# Talking Through an Antibody Against a Bacterial Single-Stranded DNA-Binding Protein

Let me start with the two sequences.

Target, bacterial single-stranded DNA-binding protein: MSQYSINRVVLVGRLTQDPELRALPSGTSVCAMRIACNSRQRDADGTYSERPNYFDVSSFGAAGENVAEFMRKGSRVAIDGRLEWREWEAEQKKRQAVSIVADSVMFLDSPGERRAEEGGELAGVGAGGADDGLDF

Starting design, an antibody Fv with heavy chain (H:) and light chain (L:): VH: EVQLVQSGAEVKKPGESLRISCKGSGYDFAVSVVEWVRQMPGKGLEWMGDILPEYDATNYSPSFQGHVTISADKSISTAYLQWSSLKASDTAMYYCARKHFFGNTSADYWGQGTLVTVSS VL: DIVMTQTPLSLPVTPGEPASISCKSSQSLVKRRSGENYLTWYLQKPGQSPQLLIYWASDRASGVPDRFSGSGSGTDFTLKISRVEAEDVGVYYCQNTYTIPRTFGQGTKLEIK

Predicted complex (target, then binder):
């Protein structure tokens, strides 16, 4: 009997800043993202409030290159990926952190919104435009 | 407290190799971009390149591509700037700086600088 | 490469008076979708490392006095100091933080008359 771990992360949110592309020593691309993914929380009086969460996500290779090319601050994105844990020692104390590595990145902005951003001068297609879902 | 502490001043001859260092503390070094900036004597600032230490992932200015190597050792929270063969024109002050977290484009903490003098 | 041009290169100012520094880029620093201007200002005081003043053209860094303000968009940017103090002496740099390489302007040396 093999024992398998499950390590899956699914996020839908918006980029808080422009993604940045870099190269590994091997030449493979990596793109770093920070994603806002808010939670809803029921208060004691029965009303709801939002609590912001910010997650750092890395995407590698062609997927990372596509993120850097097509996404900007405010872009809506879906992530399917995994957690990576690490530990280090600083100032004689152990520190730990968790990073997210994307296996898939889905672009959730509408085609009209993406075209306007790319073209710069294209007329306001997004005013009353259809919500068509993902597009590259 | 966030600090970037650079290695000491260097006096070298043309053709020699050199590696200078920048040790970060008080923050998560591996996930914060470190950049290198040159300032030649009496001159302005020049961006050389940067590194995300978590993956040793770099960007270089075309002016420095192939002349310098930027690297990091996240186990000791240290970034490096290295020359395989120094030139007299490499005489300058070299700063390291931390960018804000992922994707940030501004450098909020700076090292004290490392003076490198290259003369025959 | 985006060329960053600062004017003036030297700026003598009487304490208490306003100061204004221009920075022009050879290409737009505006992201089309968000409208963010990726222009950063630094101050290097005599004998010190640079310090961050303004990012995204107009946002003050933590601890920066509100007498400093940034403005502009696209290719034309301005740093203003509403009332210059003696501690403001140094060289001011703008930087392209949109593209690689992240080029700096030539610097503007602010001096007290």
């Amino acid at each position: 009997m093999s024992q398998y771990s499950i390590n899956r992360v699914v996020l839908v949110g918006r980029l808080t800043q422009d993604p940045e592309l870099r190269a590994l020593p091997s030449g493979t691309s990596v793109c770093a993202m920070r994603i806002a993914c808010n939670s809803r929380q029921r208060d004691a009086d029965g009303t709801y409030s939002e609590r912001p969460n910010y997650f750092d996500v890395s995407s590698f290779g062609a997927a990372g290159e596509n993120v850097a090319e097509f996404m900007r601050k405010g872009s809506r994105v879906a992530i399917d990926g995994r957690l990576e844990w690490r530990e280090w020692e600083a100032e004689q104390k152990k520190r730990q952190a968790v990073s997210i590595v994307a296996d898939s990145v889905m672009f959730l902005d509408s085609p009209g919104e993406r075209r306007a951003e790319e073209g710069g001068e294209l007329a306001g297609v997004g005013a009353g435009g259809a919500d068509d879902g993902l597009d590259f | 407290e966030v600090q970037l502490v650079q290695s000491g001043a260097e006096v070298k001859k043309p053709g020699e190799s050199l590696r200078i260092s920048c040790k970060g503390s008080g923050y998560d070094f591996a996930v914060s971009v470190v950049e290198w900036v040159r300032q030649m004597p009496g001159k302005g600032l020049e961006w050389m390149g940067d590194i995300l230490p978590e993956y040793d992932a770099t960007n270089y200015s075309p002016s420095f591509q192939g002349h310098v190597t930027i690297s990091a050792d996240k186990s000791i929270s240290t970034a490096y700037l290295q020359w395989s063969s120094l030139k007299a024109s490499d005489t300058a002050m070299y700063y390291c700086a931390r960018k804000h977290f992922f994707g940030n484009t501004s450098a909020d903490y700076w090292g004290q600088g490392t003076l490198v003098t290259v003369s025959s | 490469d985006i060329v960053m041009t600062q004017t003036p290169l030297s700026l003598p100012v009487t304490p208490g008076e306003p100061a204004s520094i221009s920075c022009k880029s050879s290409q737009s620093l505006v992201k089309r979708r968000s409208g963010e201007n990726y222009l950063t200002w630094y101050l290097q005081k005599p004998g010190q490392s640079p310090q961050l003043l303004i990012y995204w053209a107009s946002d003050r860094a933590s601890g920066v006095p509100d007498r400093f303000s940034g403005s502009g968009s696209g290719t034309d940017f301005t740093l203003k100091i509403s009332r210059v103090e003696a501690e403001d002496v140094g060289v001011y740099y703008c930087q392209n933080t949109y593209t690689i390489p992240r080029t700096f302007g030539q610097g503007t040396k602010l001096e007290i008359k």

Residues are numbered sequentially along each chain. Structures and outcomes alike are computed, not measured: every effect I report rests on how a structure prediction model rates the interface.

## The site

This protein coats single-stranded DNA during replication and repair. The antibody sits across several of its strands, and the target residue to watch is R22. Around it on the heavy-chain side lie a nonpolar patch (L24, V30, A32, V57), the acid D56, and an outer edge with R86 and W88. The light chain covers a loop with D18, and R72 and K73 nearby.

In the starting design, H:D50 forms a salt bridge with target R22, while H:V33, H:L52 and H:A57 pack around that arginine. H:D28 pairs with R86, H:Y55 and H:F102 cover nonpolar surface, and L:E36 pairs with K73.

## Heavy chain, around R22

The first design makes one substitution, A to V at position H:57. Of the two, the predicted better binder of the target is the best design so far, by a plain margin. H:A57, in the second heavy loop, packs on target R22. With V57 the model no longer settles on a placement for the side chain. My inference is that the added bulk is hard to fit here. The alanine stays.

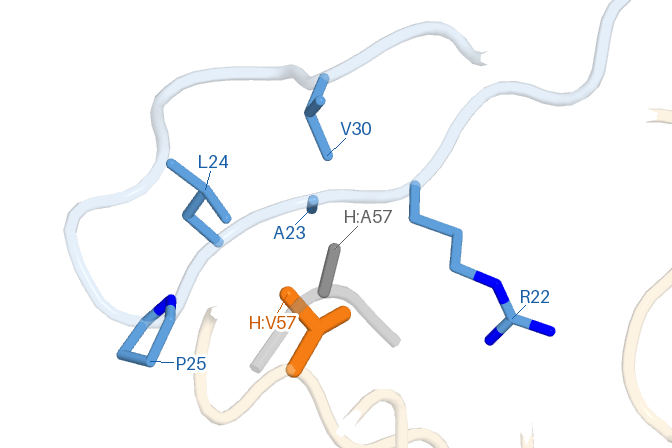
H: A to V at position 57, old side chain in gray, new one in orange, and target residues R22, A23, L24, P25 and V30 in blue. Dashes in these pictures mark polar contacts in a single prediction; the text counts only contacts that most of the models share.

Next, D to Y at position H:50. With this substitution, the predicted association of the binder with the target seems to deteriorate, and by a lot. H:D50, at the start of the second heavy loop, holds the salt bridge with target R22. Tyrosine is neutral and cannot replace that charge pair, which probably explains much of the loss; the model is unsure where Y50 goes. The aspartate stays.

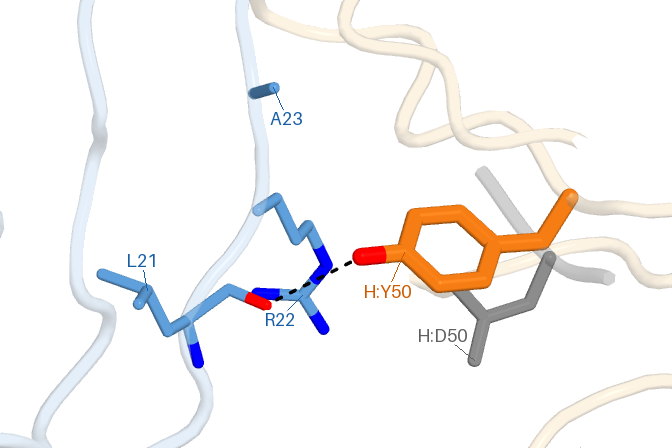
H: D to Y at position 50, with target residues L21, R22 and A23.

Now the first heavy loop: V to R at position H:33. The variant shows strongly reduced predicted binding to the target. H:V33 is a small nonpolar residue packed on target R22. Arginine brings a second positive charge to the same spot, so repulsion is a likely reason, although R33 has no dependable position in the model. We keep the valine.

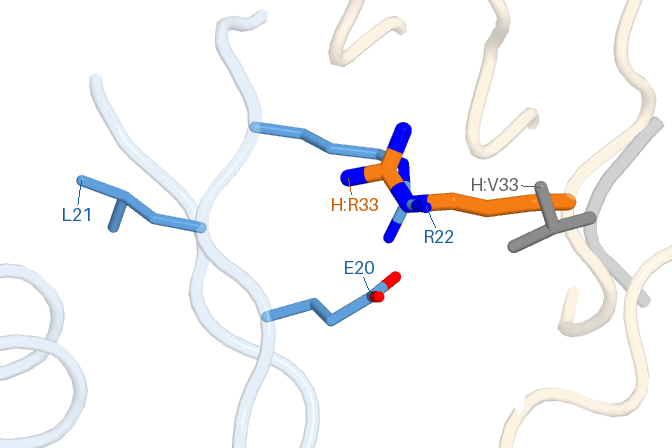
H: V to R at position 33, the variant laid onto the earlier design's pose, with target residues E20, L21 and R22.

## Heavy chain, from the R86 edge back to R22

At the outer edge, the substitution is D to S at position H:28. The way I see it, this is a large predicted loss for binding. H:D28 makes a salt bridge with target R86 and also packs on W88. Serine is shorter and uncharged, so it presumably gives up the charge pair, and the model places it without confidence. The best design so far is still the starting one.

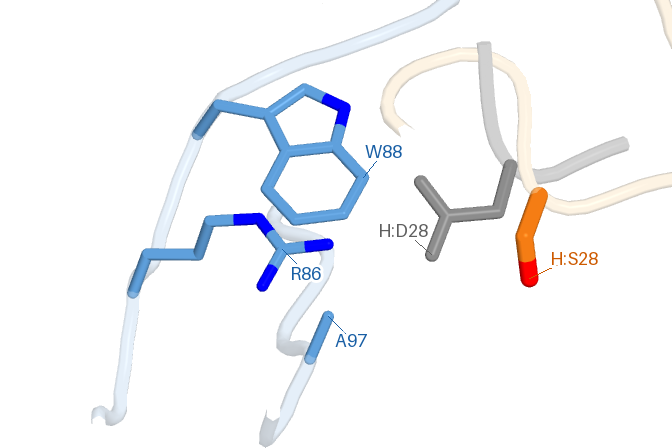
H: D to S at position 28, with target residues R86, W88 and A97.

Back beside R22, take L to P at position H:52. Given this substitution, the model would expect binding that is about unaltered. H:L52 packs on target R22, and P52 does too; both are nonpolar, which may be why the swap is tolerated. Around it, H:A30 now packs on R86, and H:Y55 gains a hydrogen bond to S58 but loses its packing on V30. The backbone of H:A57 also bonds to R22. None of this earns a change, so leucine is kept.

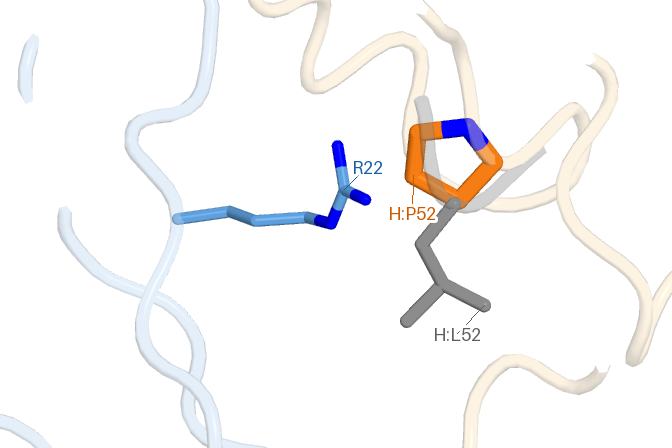
H: L to P at position 52, with target residue R22.

Position H:50 comes up again, this time D to I. Next to the best design so far, the variant is predicted to bind the target far worse. The salt bridge between H:D50 and target R22 is again what is at stake. Isoleucine is nonpolar where tyrosine was aromatic, yet both lack the negative charge, the likeliest common cause. I50 also has no reliable placement. Aspartate remains.

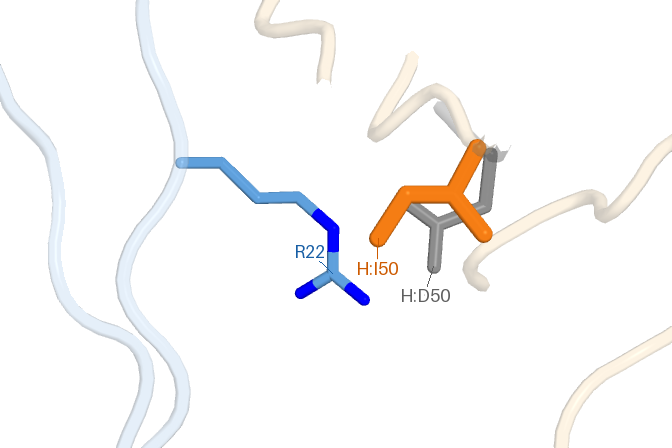
H: D to I at position 50, the variant laid onto the earlier design's pose, with target residue R22.

## The light chain's first loop and the rim of the second heavy loop

Over to the light chain, with E to Q at position L:36. Of the two, the predicted better binder of the target is the variant, by a plain margin. That may surprise you, because L:E36 has a salt bridge with target K73, and Q36 only grazes K73 and D18. One possible reason is that a neutral side chain avoids repulsion with acidic D18. Elsewhere, L:R33 now packs on E69 and bonds to its backbone, and the backbone of H:A57 bonds to R22. L:Q36 is carried forward.

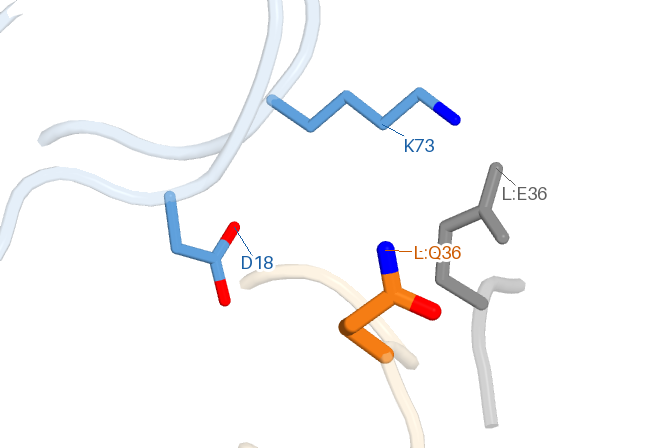
L: E to Q at position 36, with target residues D18 and K73.

On the rim of the second heavy loop, we try E to Q at position H:54. With it, the predicted association of the binder with the target seems to hold at about the same level. H:E54 only brushes target R86, and so does Q54. With so little contact either way, the charge probably matters little here. Two contacts disappear elsewhere, H:F101 against E20 and the salt bridge from L:R33 to E118, without a clear predicted cost. Glutamate is kept.

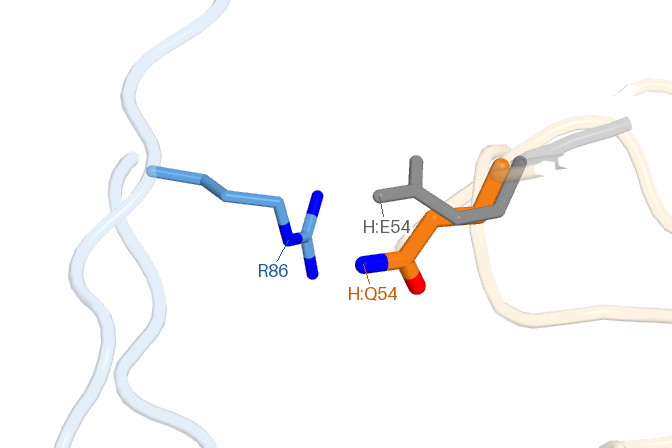
H: E to Q at position 54, with target residue R86.

## The third heavy loop and the D18 side

In the third heavy loop, the substitution is F to K at position H:102. The variant shows strongly reduced predicted binding to the target. H:F102 packs on target A32, D56 and V57, and its backbone bonds to Q17. K102 merely touches Q17, and the whole pose shifts, with H:L52 coming off R22. Lysine lacks the aromatic ring that covers this patch, a likely reason for the loss. Phenylalanine stays.

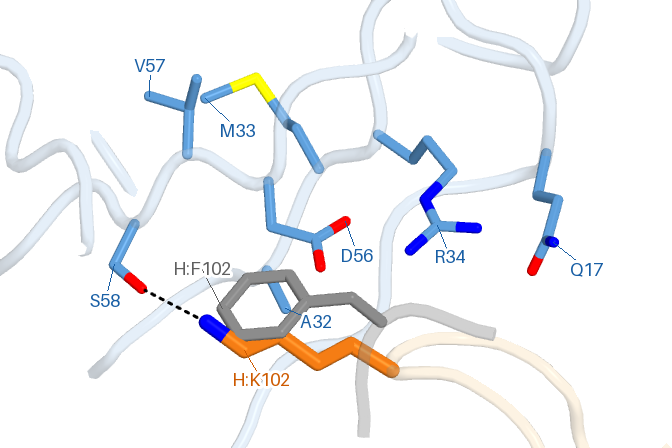
H: F to K at position 102, with target residues Q17, A32, M33, R34, D56, V57 and S58.

On the light chain, K to Y at position L:31. The way I see it, this is close to a predicted non-event for binding. L:K31 packs on target D18. Y31 does more: it packs on D18, R72 and F136 and bonds to the backbones of A68 and M71. The pose shifts as well, which may offset those additions, but the contacts don't settle it. Lysine is kept.

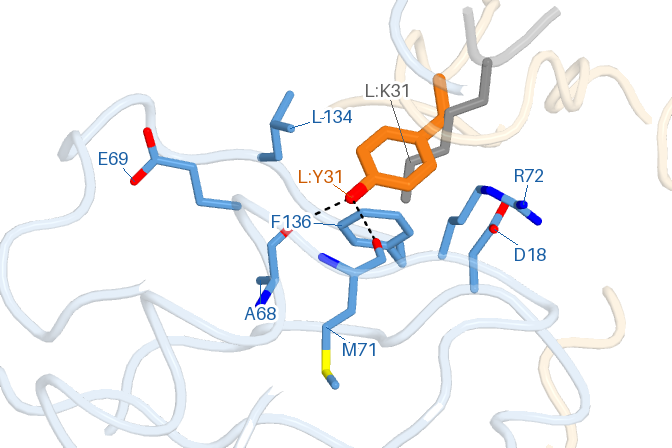
L: K to Y at position 31, with target residues D18, A68, E69, M71, R72, L134 and F136.

Beside H:F102, we have G to R at position H:103. Given this substitution, the model would expect binding that is plainly improved. The backbone bond from H:G103 to target Q17 survives in R103. The new side chain adds a salt bridge with D56 and packs on R34, despite the like charge there. I infer that the pairing with D56 outweighs that repulsion. H:R103 joins L:Q36 in the best design so far.

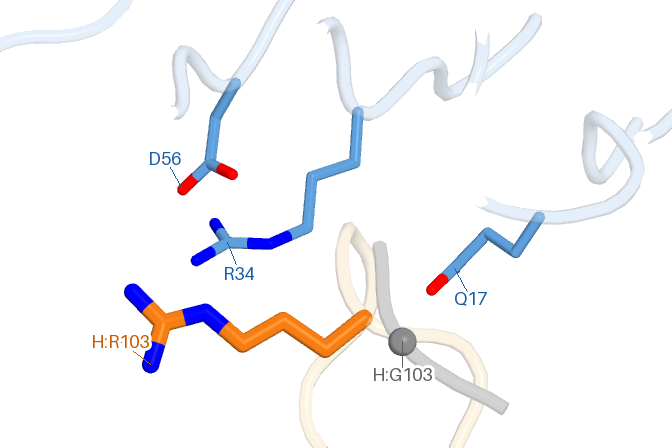
H: G to R at position 103, with target residues Q17, R34 and D56.

With H:R103 in place, F to K at position H:102 gets another hearing. Next to the best design so far, the variant is predicted to bind the target far worse. This time K102 keeps the backbone bond to target Q17 and the packing on A32 and D56, and gains a hydrogen bond to S58. It loses the packing that H:F102 had on V57. The contacts explain only part of so large a drop; the missing aromatic surface remains the plausible common thread. Phenylalanine stays.

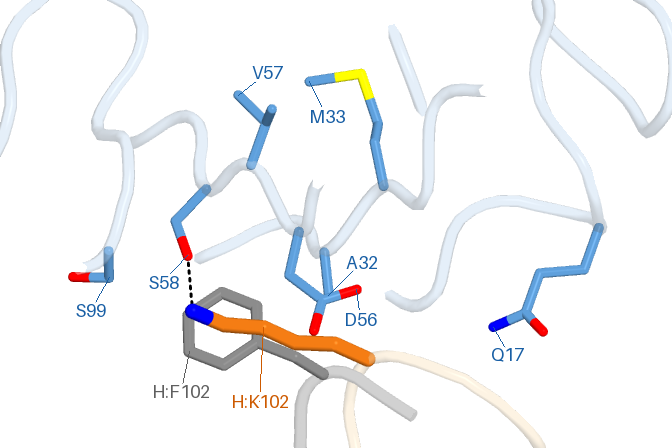
H: F to K at position 102, now beside R103, with target residues Q17, A32, M33, D56, V57, S58 and S99.

## The R22 face and the loops beside it

Position H:52 returns as L to D. Of the two, the predicted better binder of the target is the best design so far, by a wide margin. An acid facing target R22 sounds attractive, yet D52 hardly meets it, whereas H:L52 packs there. The pose shifts, bringing H:D50 near E20, another acid. Losing nonpolar surface is a likely cause, and it fits with proline being tolerated. Leucine is kept.

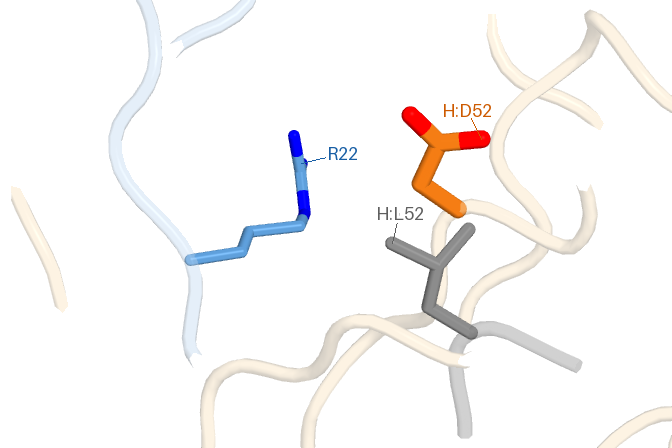
H: L to D at position 52, with target residue R22.

In the third heavy loop, K to Y at position H:99. With this substitution, the predicted association of the binder with the target seems to improve, plainly. H:K99 has no steady target contact in the best design so far, and Y99 just grazes R22. Removing a positive charge near that arginine may help. The backbone of H:G26 also gains a bond to E91, but these contacts explain the gain only loosely. H:Y99 is carried forward with H:R103 and L:Q36.

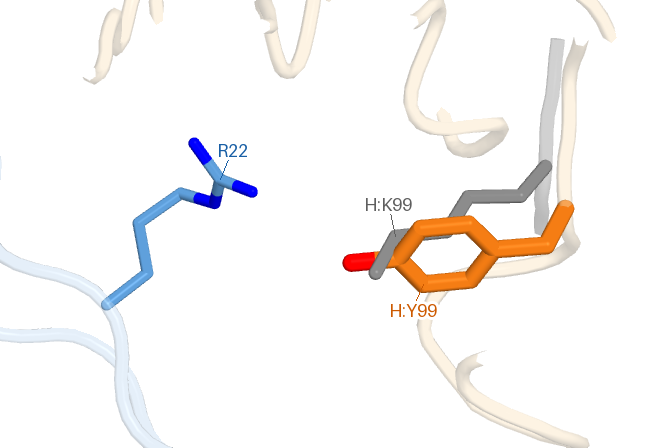
H: K to Y at position 99, with target residue R22.

At the light chain's edge, K to R at position L:31. The variant shows about unchanged predicted binding to the target. L:K31 has no steady contact here, while R31 packs on target D18, forms a salt bridge with it, and bonds to the backbones of A68 and M71. As with tyrosine, richer contacts bring no clear predicted benefit, perhaps because this edge contributes little. Lysine remains.

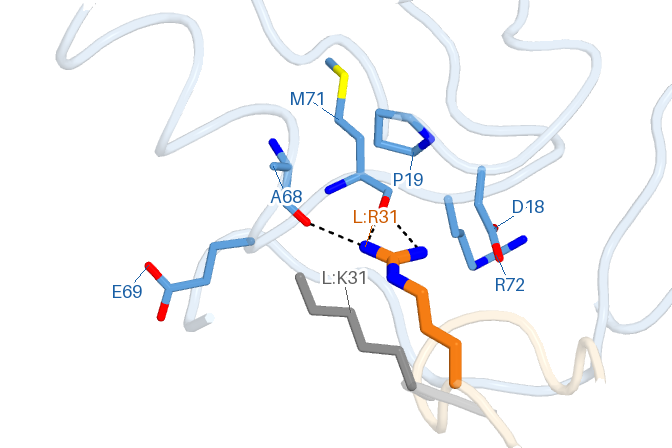
L: K to R at position 31, with target residues D18, P19, A68, E69, M71 and R72.

The overall best is therefore the design carrying L:E36Q, H:G103R and H:K99Y, predicted to bind far better than the start.

Final design: VH: EVQLVQSGAEVKKPGESLRISCKGSGYDFAVSVVEWVRQMPGKGLEWMGDILPEYDATNYSPSFQGHVTISADKSISTAYLQWSSLKASDTAMYYCARYHFFRNTSADYWGQGTLVTVSS VL: DIVMTQTPLSLPVTPGEPASISCKSSQSLVKRRSGQNYLTWYLQKPGQSPQLLIYWASDRASGVPDRFSGSGSGTDFTLKISRVEAEDVGVYYCQNTYTIPRTFGQGTKLEIK

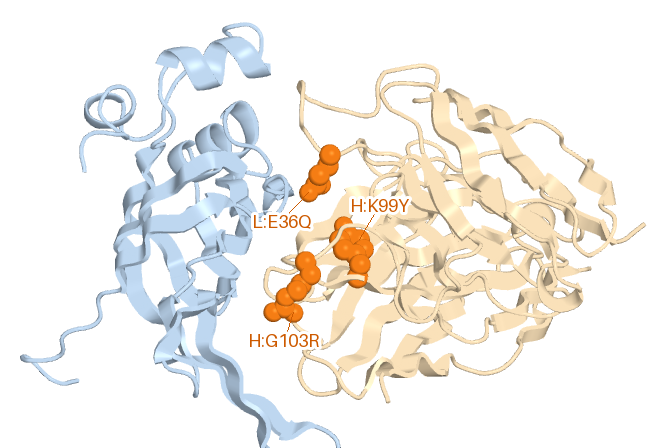
The whole final complex, target in pale blue and binder in pale orange, with the side chains that differ from the start as orange spheres.

## What this target wants from a binder

The predictions favor building around target R22. Put an acid at H:50, since both neutral replacements cost a lot, and surround it with compact nonpolar side chains: valine at H:33, leucine or proline at H:52, alanine at H:57. Avoid added positive charge at H:33, an acid at H:52 and even modest extra bulk at H:57.

At the edge, they favor an acid at H:28 to meet R86. In the third heavy loop, keep the aromatic at H:102 over the nonpolar patch, where lysine does badly in two different backgrounds, and place arginine at H:103 to reach D56. Tyrosine is favored over lysine at H:99, though the reason is less certain.

On the light chain, neutral glutamine is favored over glutamate at L:36, near D18. Positions L:31 and H:54 look forgiving for the substitutions tried. The broader lesson is that a longer list of contacts does not guarantee better predicted binding; matching charge and nonpolar surface at the central positions matters more.